The target is a BON domain-containing protein from Planctomycetota, possibly a single domain of it.

Target sequence: MTTASIDDIRPRAQAALASSPIYELRDLQVQDRSGVLLICGAVSSFYHKQLAQEVVRSVCKGIEVVNSIHVE

Starting minibinder sequence: SRKYSKEDKKEILEEFEEKLEEKGASEDTKKSAKELIEEVEELSEKDFDEFVNENLKHKHPPNSFLGIFAEAVKEFLKRN

The two are predicted to dock like this:
């Protein structure tokens, strides 16, 4: 089983959000917190919060993702 | 934009869980699904309506959580 490191995955997750066709996702930030990816920022709805999480999880298999996005 | 009762929400979430089981969800996927269900259950009626209506406006990858949730909503709407 090939395991990608979090150092490689974090920039890919960040790029996936930054290149999203959904404008609200583009300013979100992905941080490495002790081997866990943390999604930070704010969006206007619960839908966008969940969408961002799905985008990040689609590029980071095998790494825990914590959704810290605020809905404003 | 359609409004959903507390009973509608319960039915939609039950359908969502059923569809996840049909798709052979892994333990990690089941854990994430329970987290989503708990968060959705805590949404106000207004926020739940918004979540459903926004979800239906978008196309999703096959077998994504938001996609499976949209399928569950569509099944509910066929019955109701």
């Amino acid at each position: 089983m090939t395991t990608a490191s979090i150092d490689d995955i974090r920039p890919r997750a960040q790029a996936a959000l930054a290149s999203s066709p959904i404008y609200e996702l583009r300013d979100l930030q992905v941080q490495d917190r002790s081997g866990v990816l943390l999604i930070c920022g704010a969006v206007s709805s619960f839908y966008h919060k969940q969408l961002a999480q799905e985008v990040v999880r689609s590029v980071c298999k095998g790494i825990e993702v914590v959704n810290s996005i605020h809905v404003e | 934009s359609r409004k959903y009762s507390k009973e509608d929400k319960k039915e939609i979430l039950e359908e969502f869980e059923e569809k996840l089981e049909e798709k052979g969800a892994s333990e990690d996927t089941k854990k994430s699904a329970k987290e989503l269900i708990e968060e959705v259950e805590e949404l106000s009626e207004k926020d739940f309506d918004e979540f459903v209506n926004e979800n239906l406006k978008h196309k999703h990858p096959p077998n994504s959580f938001l996609g499976i949730f949209a399928e569950a909503v569509k099944e509910f709407l066929k019955r109701n």

Every structure here, and every verdict on whether binding rises, falls or holds, is computed rather than measured.

## L36F and L66T

Suppose the starting binder carries L36F and L66T. Does it become a poorer binder?

Yes, a far poorer one is predicted, so the start remains the parent. Its Leu36 rests against target Phe46 and Gln50, while its Leu66 touches target Tyr47, Gln50, Leu51 and Glu54. The variant cannot be placed reliably on the target, and neither edit can be blamed alone.

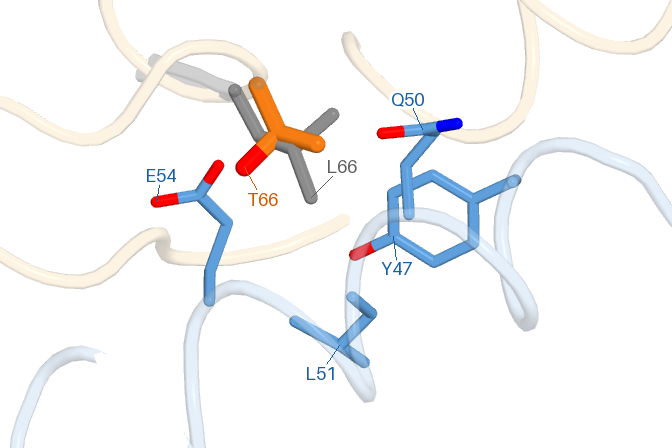
L66T beside target Tyr47, Gln50, Leu51 and Glu54, with the old side chain gray, the new one orange and target residues blue. Each close-up shows one of several predicted models, with close polar atoms joined by dashes; the text goes by what most predictions agree on, which may be fewer bonds.

## E39I

Is E39I a help, a hindrance, or neither?

Neither, by prediction, and the parent stays. Binder Glu39 lies against target Phe46 and hydrogen-bonds to Gln50, whereas isoleucine only grazes them. New contacts elsewhere, including a hydrogen bond from binder Glu35 to target Gln53, may compensate.

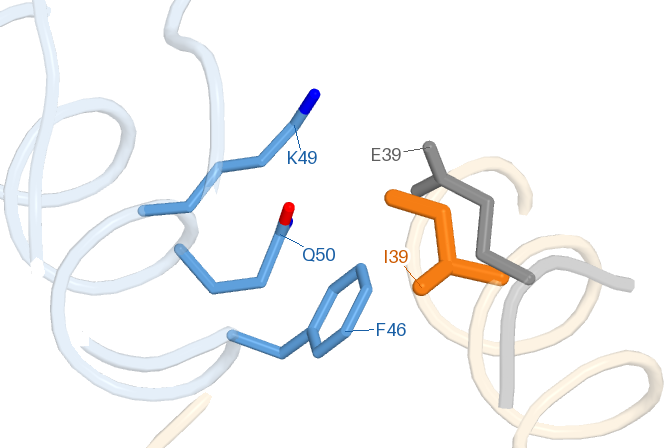
E39I beside target Phe46, Lys49 and Gln50.

## H58L and L66N

Would H58L with L66N strengthen the binder's grip?

No, the modelled grip weakens greatly, and both are dropped. Binder His58, in a loop, leans on target Tyr47 in the parent, but the variant has no dependable bound structure. Polar asparagine may suit Leu66's site poorly, though the pair leaves the cause open.

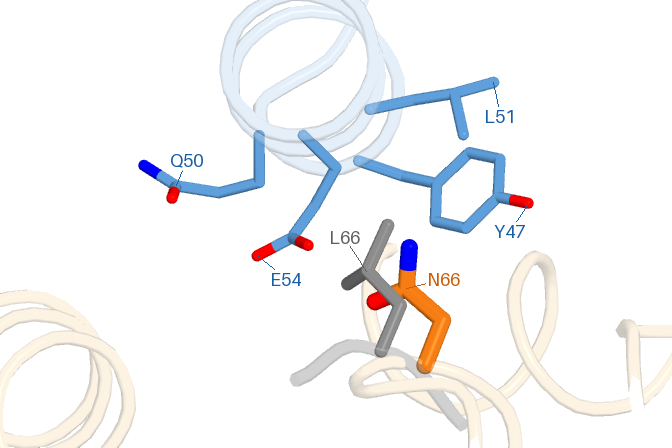
L66N beside target Tyr47, Gln50, Leu51 and Glu54.

## L13I and N53Y

Would L13I with N53Y be a step backward?

No, a predicted step forward, and this variant becomes the parent. The positions lie in the binder's first and third helices, and neither keeps steady contact with the target before or after. Binder Glu39 loses its hydrogen bond to target Gln50. The contacts do not explain the gain.

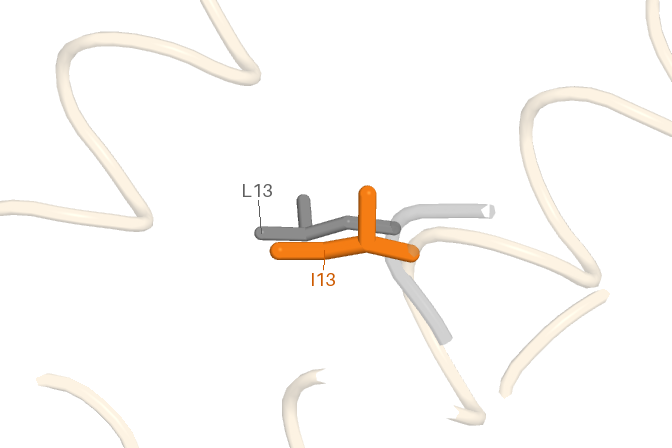
L13I, with no target residue near enough to draw.

## L66K

Which direction does binding move with L66K?

Sharply downward in the prediction, so Leu66 stays in the binder's fourth helix. Lysine touches the same target residues, Tyr47, Gln50, Leu51 and Glu54, and adds a salt bridge to the last. Pulling a charged group away from water plausibly costs more here than the bridge repays. Binder His60 also loses its hydrogen bond to target Tyr47.

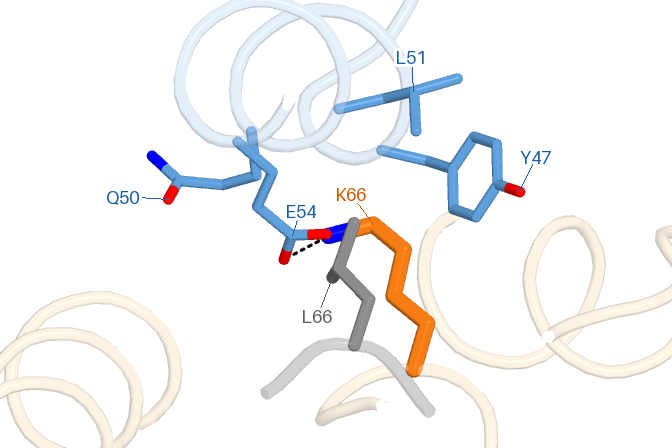
L66K beside target Tyr47, Gln50, Leu51 and Glu54.

## E41K

Suppose E41K is present. Does the binder fare worse?

No, its computed binding is about as good as before, and the parent is kept. Position 41, in the binder's second helix, has no lasting target contact with either side chain, which probably explains why reversing its charge matters little.

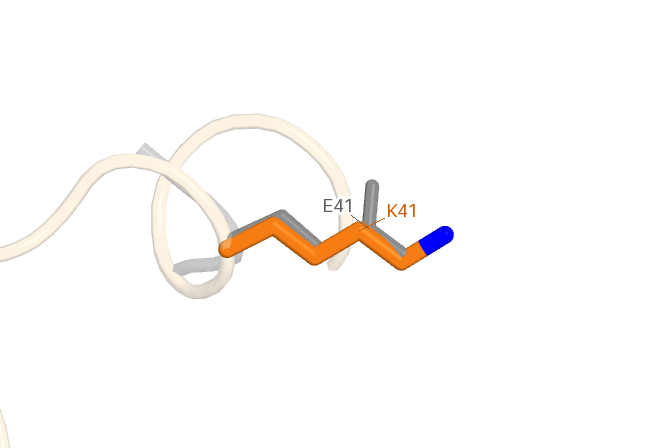
E41K, with no target residue near enough to draw.

## N55K and F65S

What is the verdict on N55K with F65S: help, hindrance, or neither?

A severe predicted hindrance, and neither is kept. In the parent, binder Asn55 sits against target Tyr47, and binder Phe65 just brushes target Glu54. The variant's placement is too uncertain to show new contacts, and the two effects cannot be separated here.

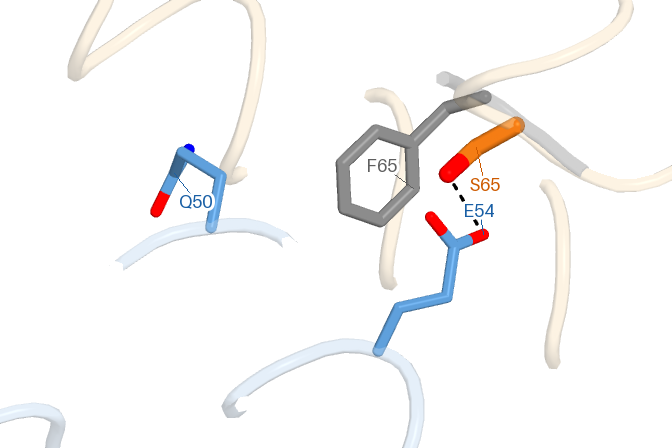
F65S beside target Gln50 and Glu54.

## N55V

Would N55V tighten the hold on the target?

Yes, predicted binding strengthens, and Val55 joins the parent. Both side chains reach target Tyr47 from the binder's third helix, but nonpolar valine probably suits the aromatic ring better than an amide does. Farther away, binder Asp28 gains a salt bridge to target Arg57 and a hydrogen bond to the target's Gly62 backbone, while binder Ser32 gains one to target Gln53.

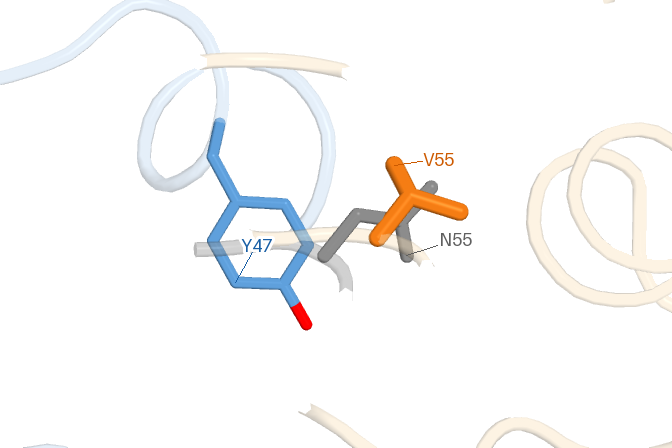
N55V beside target Tyr47.

## F65S

Would F65S alone set the binder back?

Yes, modelled binding worsens, so Phe65 stays. In this parent its ring lies against target Gln50, Gln53 and Glu54, while serine scarcely reaches the last of these. Losing that coverage is a likely cause, and the polar links from binder Asp28 to target Arg57 and Gly62 also disappear.

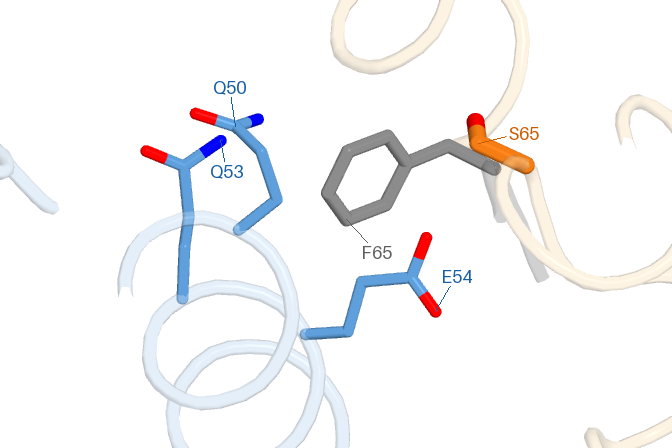
F65S beside target Gln50, Gln53 and Glu54.

## E39F and E54N

Which way does binding go with E39F and E54N in the binder?

Steeply downward, by prediction, leaving the parent unchanged. Binder Phe39 still touches target Phe46 and Gln50, but lacks glutamate's salt bridge to Lys49 and hydrogen bond to Gln50. Binder Asn54 meets target Tyr47 as its predecessor did. The bulky ring, the lost negative charges or both could be responsible.

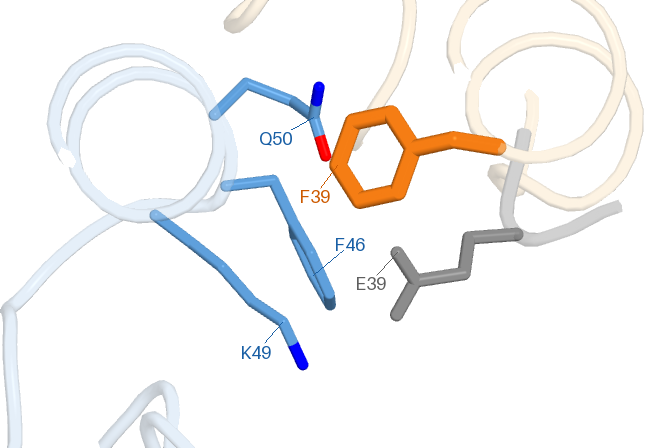
E39F beside target Phe46, Lys49 and Gln50.

## S32D

Suppose the binder has S32D. Is it a poorer partner for the target?

No, a better one is predicted, and it becomes the parent. Aspartate, in the binder's second helix, keeps serine's hydrogen bond to target Gln53, settles against Gln53 and Arg57, and forms a salt bridge with Arg57. A short acid beside this positively charged target residue likely accounts for the gain.

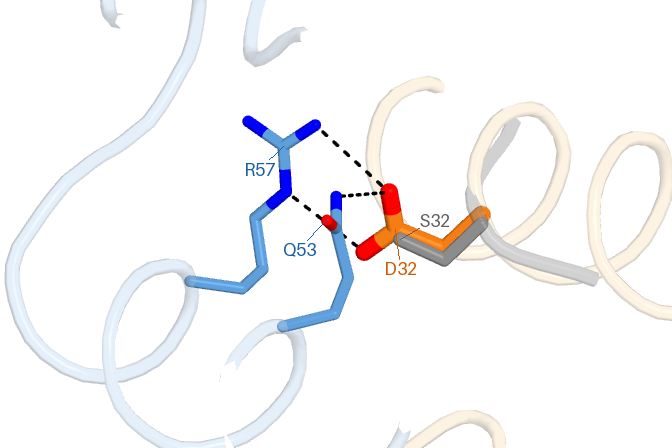
S32D beside target Gln53 and Arg57.

## D28L

Does D28L help, hinder, or do neither?

It hinders computed binding and is dropped. Binder Asp28 touches target Arg57 and Lys61, pairs with Arg57's charge and hydrogen-bonds to the backbone of Gly62. Leucine's side chain can make neither polar link and holds no steady target contact, suggesting that this site favors an acid over a hydrocarbon.

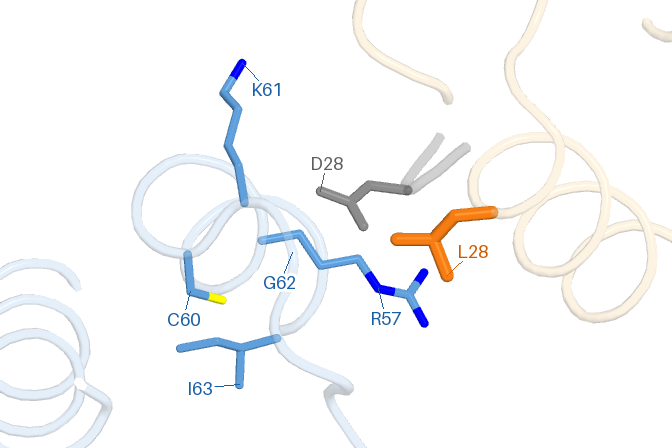
D28L beside target Arg57, Cys60, Lys61, Gly62 and Ile63.

## H58F and F65H

Would H58F with F65H give a firmer grip?

No, expected binding stays roughly where it was, and so does the parent. Binder Phe58 keeps contact with target Tyr47 but gives up histidine's hydrogen bond. Binder His65 still covers target Gln53 and Glu54, and now hydrogen-bonds to Gln50. Keeping a ring at each position may suffice, or the edits may offset each other.

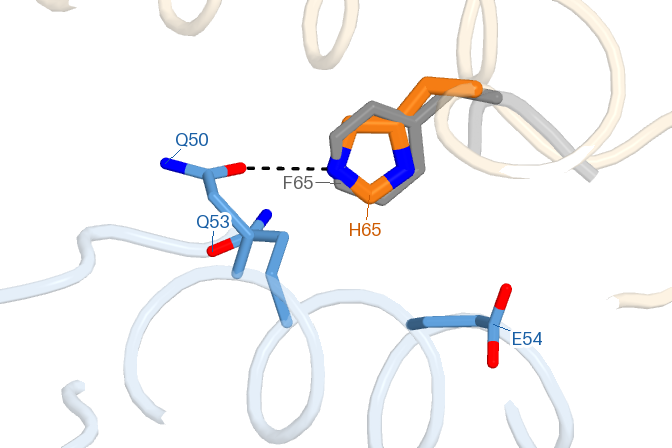
F65H beside target Gln50, Gln53 and Glu54.

## D32F

Would D32F be a step backward?

Yes, a large one in the prediction, so Asp32 stays. Phenylalanine still lies against target Gln53 and Arg57, but without the hydrogen bond or salt bridge, and binder Asp28 loses contact with target Lys61 and Gly62. Packing alone seems a poor substitute for matching charge here.

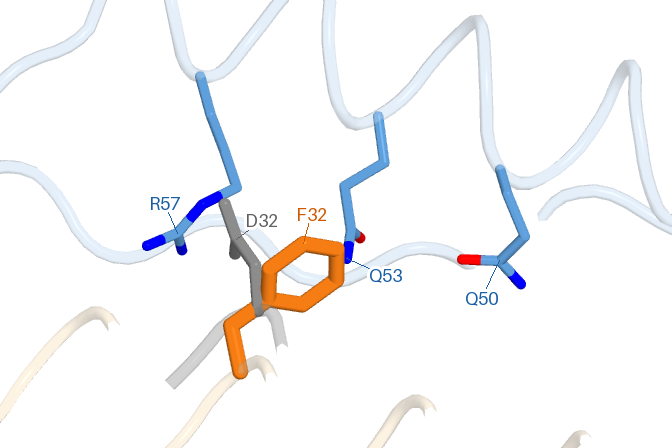
D32F beside target Gln50, Gln53 and Arg57.

## L66H

Where does L66H take binding?

Far downward, as modelled, and the edit is discarded. Binder Leu66 touches target Gln50 and Glu54 in this parent. Histidine adds target Tyr47 and Leu51 and a hydrogen bond to target Glu54, while binder Asp28 loses its salt bridge to target Arg57. As with lysine, extra local contacts apparently fail to pay for a polar side chain here.

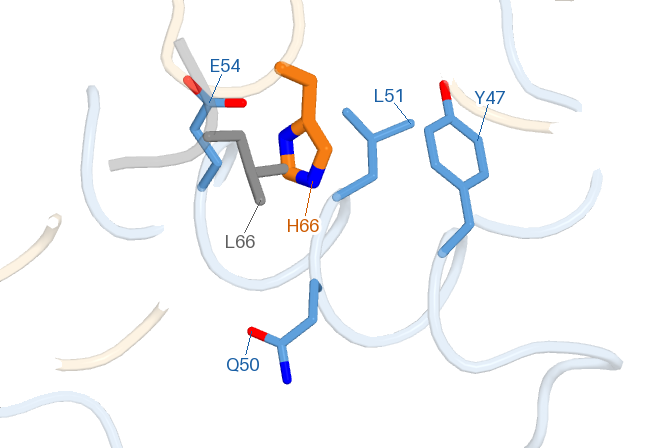
L66H beside target Tyr47, Gln50, Leu51 and Glu54.

## E39A

Suppose E39A is made. Does binding suffer?

No, it is predicted to be about as good as before, and the parent stands. Alanine keeps contact with target Phe46 while giving up the salt bridge to Lys49 and the hydrogen bond to Gln50. Together with E39I, this suggests that binder Glu39's polar links add little overall.

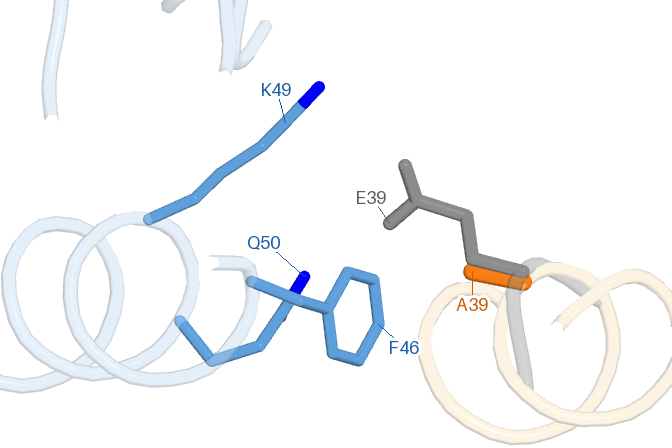
E39A beside target Phe46, Lys49 and Gln50.

## The resulting design

Which design comes out best?

The one carrying L13I, S32D, N53Y and N55V. It has a confidently modelled interface and is predicted to bind far better than the start.

Final sequence: SRKYSKEDKKEIIEEFEEKLEEKGASEDTKKDAKELIEEVEELSEKDFDEFVYEVLKHKHPPNSFLGIFAEAVKEFLKRN

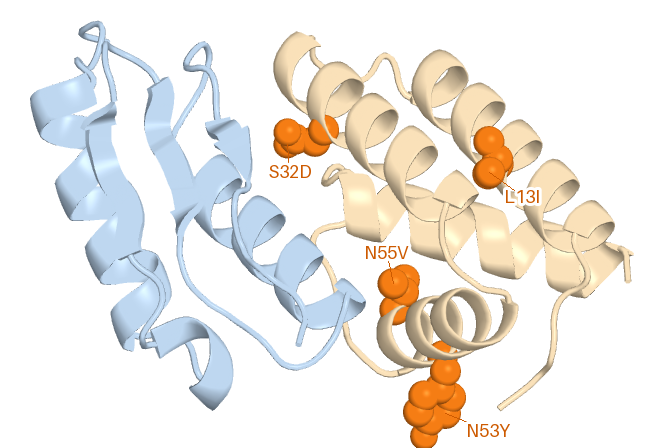
The whole final complex, with the target pale blue, the binder pale orange and side chains that differ from the start as orange spheres.

## The target's preferences

What does this target want from a binder?

The predictions favor short acids at binder positions 28 and 32, facing target Arg57 and hydrogen-bonding to Gly62 and Gln53 respectively. They also favor nonpolar cover for the target's aromatic pair: binder Leu36, Val40, Leu43 and Phe51 gather around Phe46, and binder Phe51 and Val55 meet Tyr47, though of these only Val55 is tested alone. Near target Gln50 and Glu54, they prefer leucine at binder position 66 and a ring at 65. Binder position 39 tolerates alanine or isoleucine, and 41 tolerates lysine.

The predictions argue against hydrophobic replacements for binder Asp28 or Asp32, against shrinking binder Phe65 to serine, and against polar or charged side chains at binder position 66, even ones that add a hydrogen bond or salt bridge.